# Substitutions in a minibinder against an ArsR family regulator

The binder covers a largely helical patch of its target, an ArsR family transcriptional regulator from Bacillaceae. The patch combines a proline and an alanine with polar side chains, among them serines, a glutamine and a histidine, and with charged ones that are mostly positive. The binder is a 63-residue protein with three helices.

Target sequence: MVTRMTLDMEQGAKLLKLLGDKTRLTIVSLLMQDECCVCELVEILKMSQPSISQHVAKLKSADMIKERRQGQWIFYRVNREAEVFPFVESIVSHLPDQREHIQELERSGLRVCCH

Starting binder sequence: MDEEEARELGRQMTEEDLEEYIEESSEYVKDIDDEEERADWLEFARITIEAWFEYQAKKALRQ

Structure prediction before any mutation:
């Protein structure tokens, strides 16, 4: 547990480089609230699906998020078991709350998440 | 491993997706300061675009 001293300098630098992108930082912040499918990320971020998929691929390759398939949908969630998770959670806690964006999807009937 | 994800993405795109992806990638890479990160983004995109064209050629042959 860190308080948070489990990362060495190289691990820390790699994590910061990964999250040093506004789009990836926003995606992680959204997924901290609840899981999302790529179509919901497209709607919230107003970016093309292929571009978002490339950012997601980077996050997934770093084991920061996990995917699951259910029917025609692919859902992403934060990997809360990752060694870096407490560090990421701390970073996100200082950033704007993304909950409103997910709530807007719910109100407009565009929310896809299933349990 | 990222390479297979890039190929799969290319096989799934429509022609409109391809056009948007090329445009957005061209603008996005201008904002990447790190040379290695920029090269990595472009390599993924190259593989994705090549997979799209390869898949279209295979579909045309199956007609």
């Amino acid at each position: 547990m860190v308080t948070r001293m489990t990362l060495d300098m190289e691990q820390g630098a790699k994590l910061l480089k990964l999250l040093g992108d506004k789009t990836r930082l926003t995606i992680v912040s959204l997924l901290m609230q609840d899981e999302c499918c790529v179509c919901e990320l497209v709607e919230i971020l107003k970016m093309s699906q292929p571009s978002i998929s490339q950012h997601v691929a980077k996050l997934k390759s770093a084991d920061m998020i996990k995917e699951r398939r259910q029917g025609q949908w692919i859902f992403y969630r934060v990997n809360r078991e990752a060694e870096v998770f407490p560090f990421v959670e701390s970073i996100v806690s200082h950033l704007p709350d993304q909950r409103e964006h997910i709530q807007e999807l719910e109100r407009s009937g565009l929310r896809v998440c299933c349990h | 491993m990222d390479e297979e994800e890039a190929r799969e993405l290319g096989r799934q795109m429509t022609e409109e997706d391809l056009e948007e992806y090329i445009e957005e990638s061209s603008e996005y890479v201008k904002d990447i300061d790190d040379e290695e990160e920029r090269a990595d983004w472009l390599e993924f995109a190259r593989i994705t675009i090549e997979a799209w064209f390869e898949y279209q050629a295979k579909k045309a042959l199956r007609q």

Every structure and effect on binding described here is a computed prediction, not a measurement.

At the start, binder residues Leu9, Met13, Asp17 and Tyr21 gather around target Pro50. The binder's second helix also reaches target Ser48, Ser51, Asp21 and His55, while its third lies against target Gln54, His55, Ala57 and Lys58. Several binder carboxylates pair with positive target side chains. Each mutant is made from, and compared with, the baseline, meaning the best design so far.

Mutant 1. Trp41Thr, in the binder's third helix, ranks worse. Tryptophan lies against target Gln54, His55 and Lys58. Threonine keeps the backbone hydrogen bond to Gln54 and adds a hydrogen bond to Lys58, but gives up the packing, and binder Tyr28 switches from target Asp21 to Arg24. The new polar contacts apparently cannot replace a broad ring.

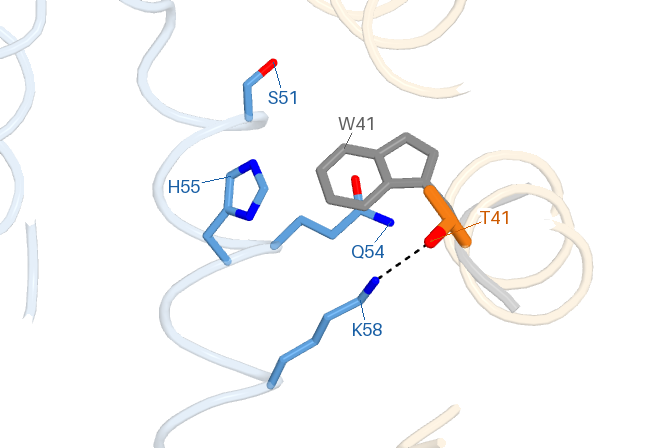
Trp41Thr, with the old side chain in gray, the new one in orange, and target Ser51, Gln54, His55 and Lys58 in blue. The close-ups each come from a single predicted structure, whose polar contacts are dashed; the description keeps to bonds found in a majority of the models.

Mutant 2. Trp41Gln also ranks worse than the baseline. The mutant cannot be placed reliably on the target, so its contacts are unknown. A flexible, polar glutamine is probably a poor stand-in for the flat surface that tryptophan offers target Gln54, His55 and Lys58.

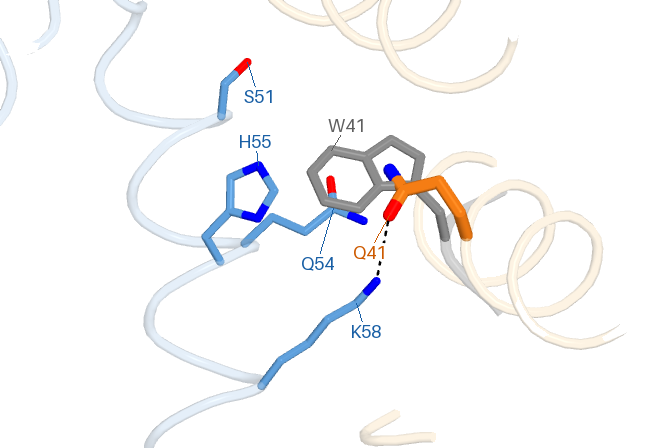
Trp41Gln beside target Ser51, Gln54, His55 and Lys58.

Mutant 3. With Leu9Tyr, in the first helix, the design ranks worse. Leucine rests against target Pro50 and Ser53, whereas the tyrosine mutant has no dependable modelled position. The longer, rigid side chain may not fit among the binder residues already surrounding the proline.

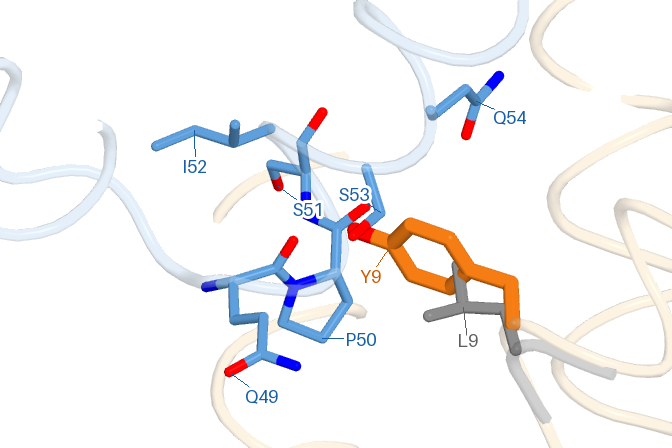
Leu9Tyr laid onto the baseline pose, with target residues Gln49 through Gln54.

Mutant 4. Trp41Ile ranks far worse. No trustworthy arrangement emerges to show what replaces the packing on target Gln54, His55 and Lys58. Isoleucine is nonpolar but compact and branched, which suggests that hydrophobicity alone is not enough at this position.

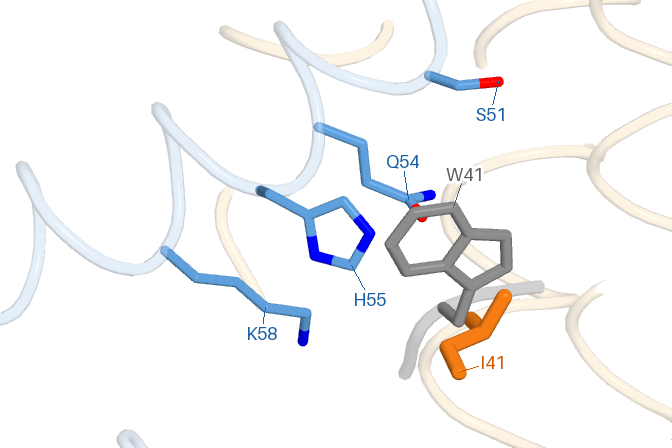
Trp41Ile near target Ser51, Gln54, His55 and Lys58.

Mutant 5. Leu9His gives a far worse ranking. Histidine puts a polar ring where leucine meets target Pro50 and Ser53, and the binder's placement becomes uncertain. Together with the tyrosine result, this hints that the site prefers an aliphatic side chain to an aromatic one.

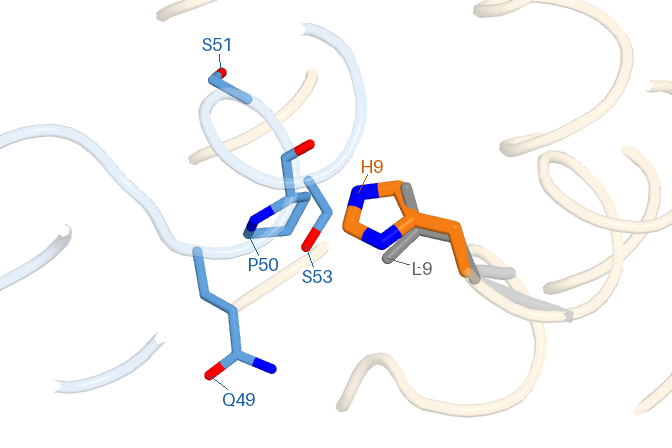
Leu9His superimposed on the baseline pose, with target Gln49, Pro50, Ser51 and Ser53.

Mutant 6. Glu37Asp, in the third helix, ranks better and becomes the baseline. Glutamate forms a salt bridge with target Arg24. Aspartate keeps the negative charge on a side chain one carbon shorter and makes no steady target contact in this model. Losing a salt bridge would not normally help, so the contacts do not explain the gain.

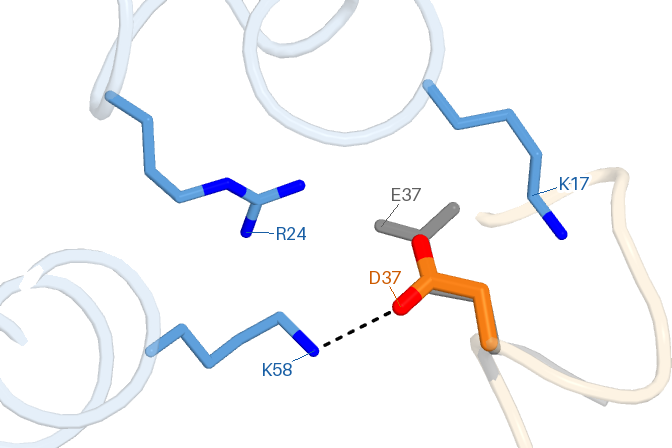
Glu37Asp with target Lys17, Arg24 and Lys58.

Mutant 7. Asp37Gln/Phe44Ser, both in the third helix, ranks far worse. Position 37 loses its charge and has no steady target contact either way, while serine gives up the phenylalanine's packing against target Gln54 and Ala57. The binder shifts: its Glu5 leaves target Ala57, its Asp17 leaves Pro50, and its Trp41 loses the backbone hydrogen bond to Gln54. Removing the ring is a plausible cause, but neither substitution is tested alone.

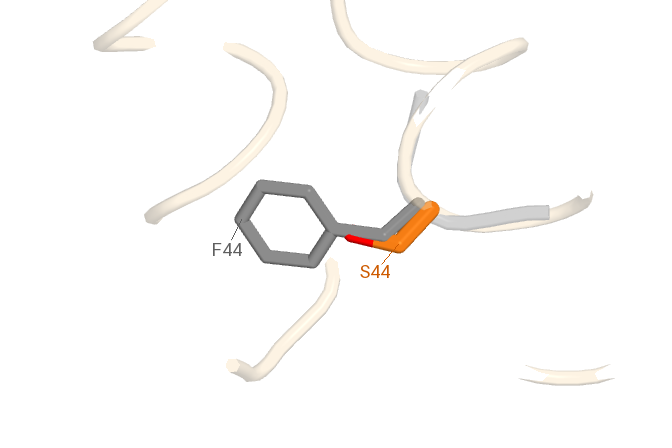
Phe44Ser, with the old binder laid onto the new pose and no target residue close enough to draw.

Mutant 8. The pair Glu5Asp/Tyr28Gln ranks worse. In the first helix, Glu5 touches target Ala57 and forms a salt bridge with Lys60, whereas aspartate only grazes the lysine. In the second, glutamine preserves the tyrosine's hydrogen bond to target Asp21 but not its packing on Asp21 and His55. Binder Glu24 gains contact with target Ser51, seemingly too little to compensate. Either substitution could be responsible.

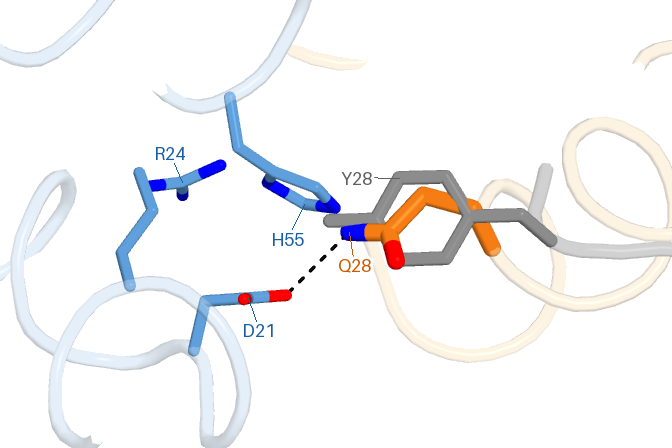
Tyr28Gln beside target Asp21, Arg24 and His55.

Mutant 9. Trp41Tyr ranks far worse. Tyrosine retains the backbone hydrogen bond and packing with target Gln54 but no longer covers His55 or Lys58. Binder Tyr28 also stops packing against target Asp21 and gains a hydrogen bond to Thr23. The site seems to need the breadth of tryptophan's fused rings, beyond simple aromatic character.

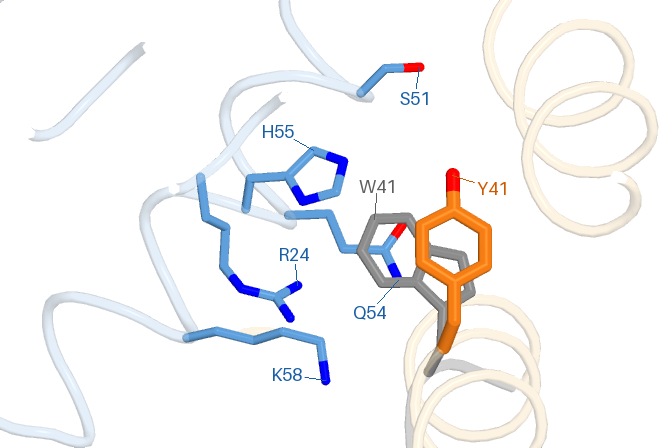
Trp41Tyr among target Arg24, Ser51, Gln54, His55 and Lys58.

Mutant 10. Tyr21Glu, in the second helix, leaves the design ranking far worse. Tyrosine lies against target Pro50 and Ser51 and hydrogen-bonds to Gln54; with glutamate, no reliable complex is predicted. Aromatic rings pack well on proline, and a carboxylate that prefers water probably cannot fill that role.

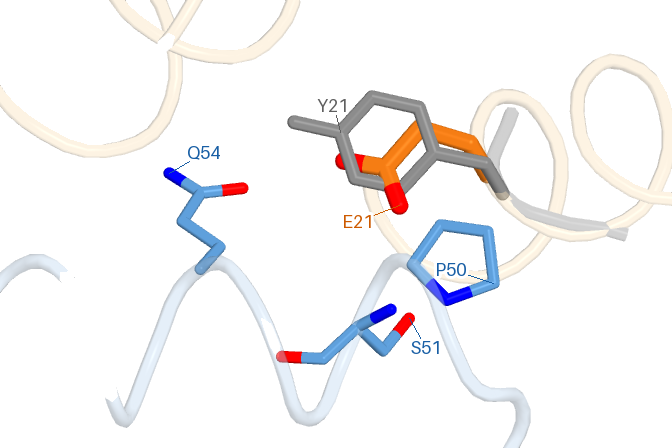
Tyr21Glu laid onto the baseline pose, with target Pro50, Ser51 and Gln54.

Mutant 11. Asp17Leu, also in the second helix, ranks far worse. Aspartate touches target Pro50, so a nonpolar replacement might seem suitable, yet the mutant's position on the target is unresolved. The contacts offer no clear reason, though aspartate's small size or its charge may matter.

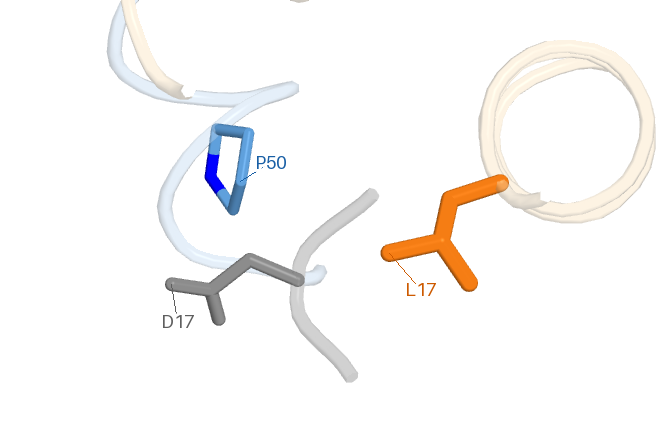
Asp17Leu superimposed on the baseline pose, next to target Pro50.

Mutant 12. Met13Trp/Phe44His ranks far worse. In the baseline, Met13 reaches from a binder loop to target Pro50, and Phe44 covers target Gln54 and Ala57. The mutant's placement is too uncertain to give contacts. Crowding by tryptophan, the greater polarity of histidine, or both could account for the result.

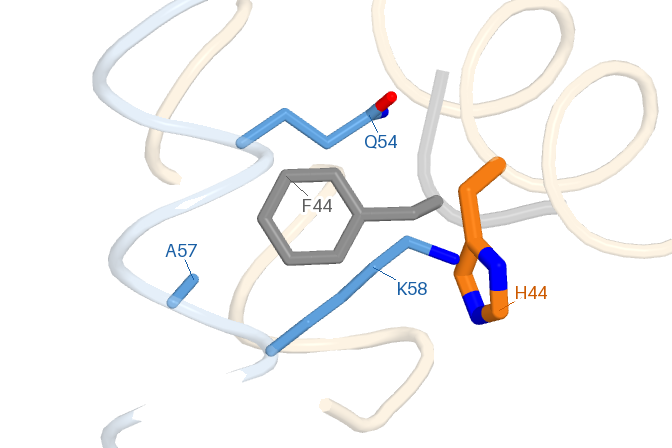
Phe44His with target Gln54, Ala57 and Lys58.

Mutant 13. With Glu20Asp, in the second helix, the design ranks better, and the substitution joins Glu37Asp in the baseline. Both the old and new side chains only brush target Ser48. The charge stays and the side chain shortens, but no change in contacts accounts for the improvement.

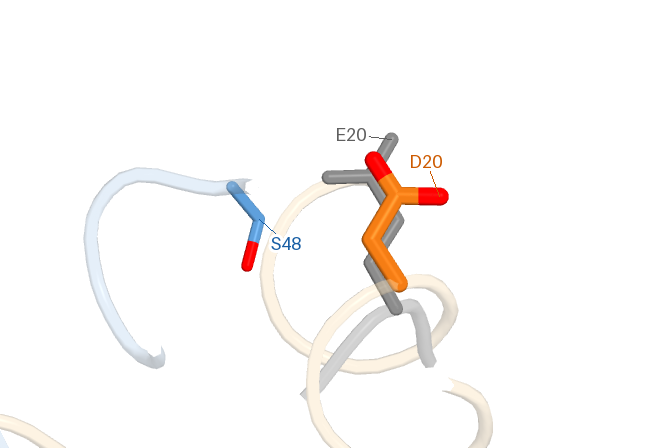
Glu20Asp near target Ser48.

Mutant 14. Glu24Arg/Trp41His ranks far worse. Glu24, in the second helix, hydrogen-bonds to the backbone of target Ser48 and to the Ser48 and Ser51 side chains. Arginine reverses its charge, while histidine shrinks the ring that covers target Gln54, His55 and Lys58. No dependable complex results, and the two effects cannot be separated.

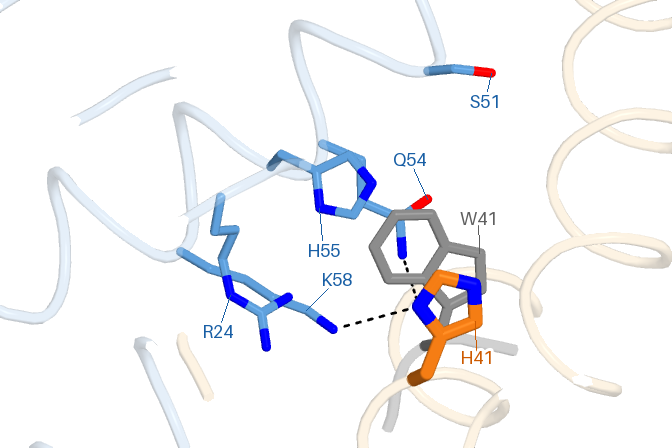
Trp41His among target Arg24, Ser51, Gln54, His55 and Lys58.

Mutant 15. Leu9Ile/Ser25Gly ranks better, and both substitutions are carried forward. Isoleucine sits against target Pro50 and Ser53 just as leucine does, consistent with an aliphatic preference there. Position 25, in the second helix, has no lasting target contact as serine or glycine. A subtle change in fit is possible, but the contacts do not reveal why the pair helps or which member matters.

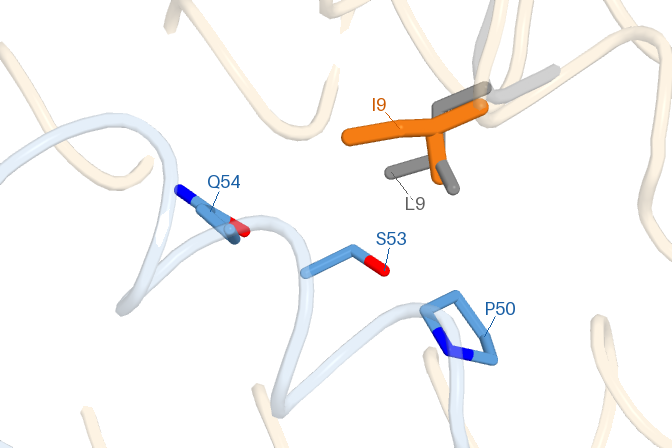
Leu9Ile beside target Pro50, Ser53 and Gln54.

Mutant 16. Glu5Asp alone ranks about the same, so the baseline keeps Glu5. Aspartate holds the salt bridge to target Lys60, loses the contact with Ala57, and avoids glutamate's close approach to the negative target Glu67. These effects may cancel. The result points toward Tyr28Gln as the liability in mutant 8, although the baseline has since changed.

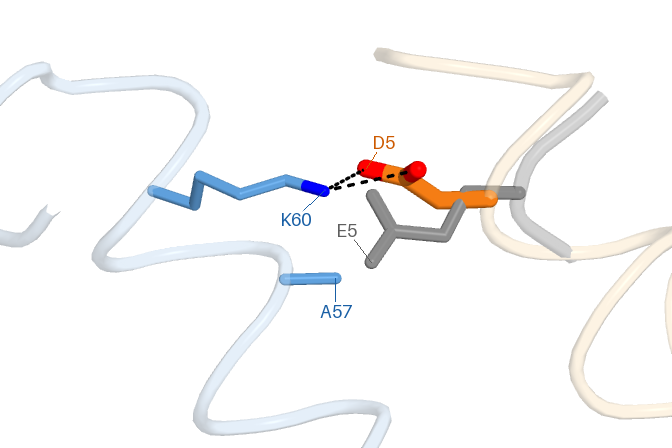
Glu5Asp with target Ala57 and Lys60.

Mutant 17. Glu5Asp/Glu24Arg ranks far worse. Asp5 again pairs with target Lys60. Arg24 loses glutamate's packing on target Met47 and Ser48 and its hydrogen bonds to Ser48 and Ser51, bonding instead to the backbone of target Lys46. Since Glu5Asp alone changes little, Glu24Arg is the likely cause: arginine's side chain donates hydrogen bonds where this site appears to need an acceptor.

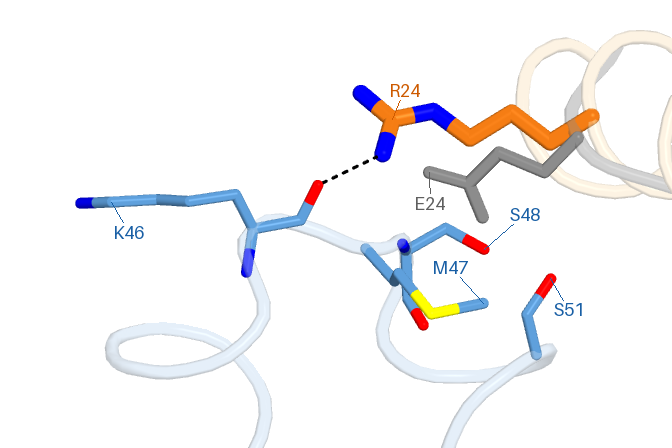
Glu24Arg near target Lys46, Met47, Ser48 and Ser51.

The best design overall is mutant 15, which carries Leu9Ile/Glu20Asp/Ser25Gly/Glu37Asp. It ranks far better than the starting design, and its interface is predicted with confidence. In this model binder Asp37 forms a salt bridge with target Lys17, a contact not seen when that substitution first appears.

Final binder sequence: MDEEEAREIGRQMTEEDLEDYIEEGSEYVKDIDDEEDRADWLEFARITIEAWFEYQAKKALRQ

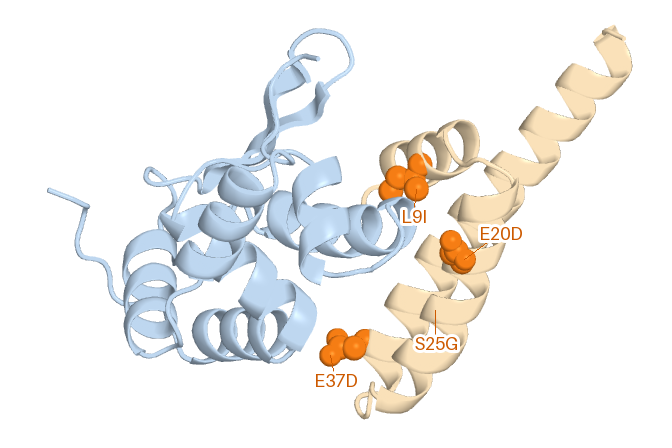
The final complex, with the target in pale blue, the binder in pale orange, and side chains that differ from the start as orange spheres.

The predictions favor a binder that surrounds target Pro50 and covers the helical face from Gln54 to Lys58. Around the proline, this means an aliphatic residue at binder position 9, aspartate at 17 and tyrosine at 21, with Met13 alongside. On the helical face it means tryptophan at 41, where every replacement tried ranks worse or far worse. Binder Tyr28 and Phe44 extend the aromatic cover, although they, like Met13, are changed only in double mutants.

Among polar contacts, the predictions favor glutamate at binder position 24 to accept hydrogen bonds from target Ser48 and Ser51. The best design also sets acids against the target's lysines: Asp34 and Asp37 with Lys17, Asp40 with Lys58, and Glu5 with Lys60, where aspartate does about as well.

The changes to avoid, according to these predictions, are rings at binder position 9, leucine at 17, glutamate at 21, arginine at 24 and smaller side chains in place of the interface aromatics. The favored changes are modest ones that leave the central contacts intact.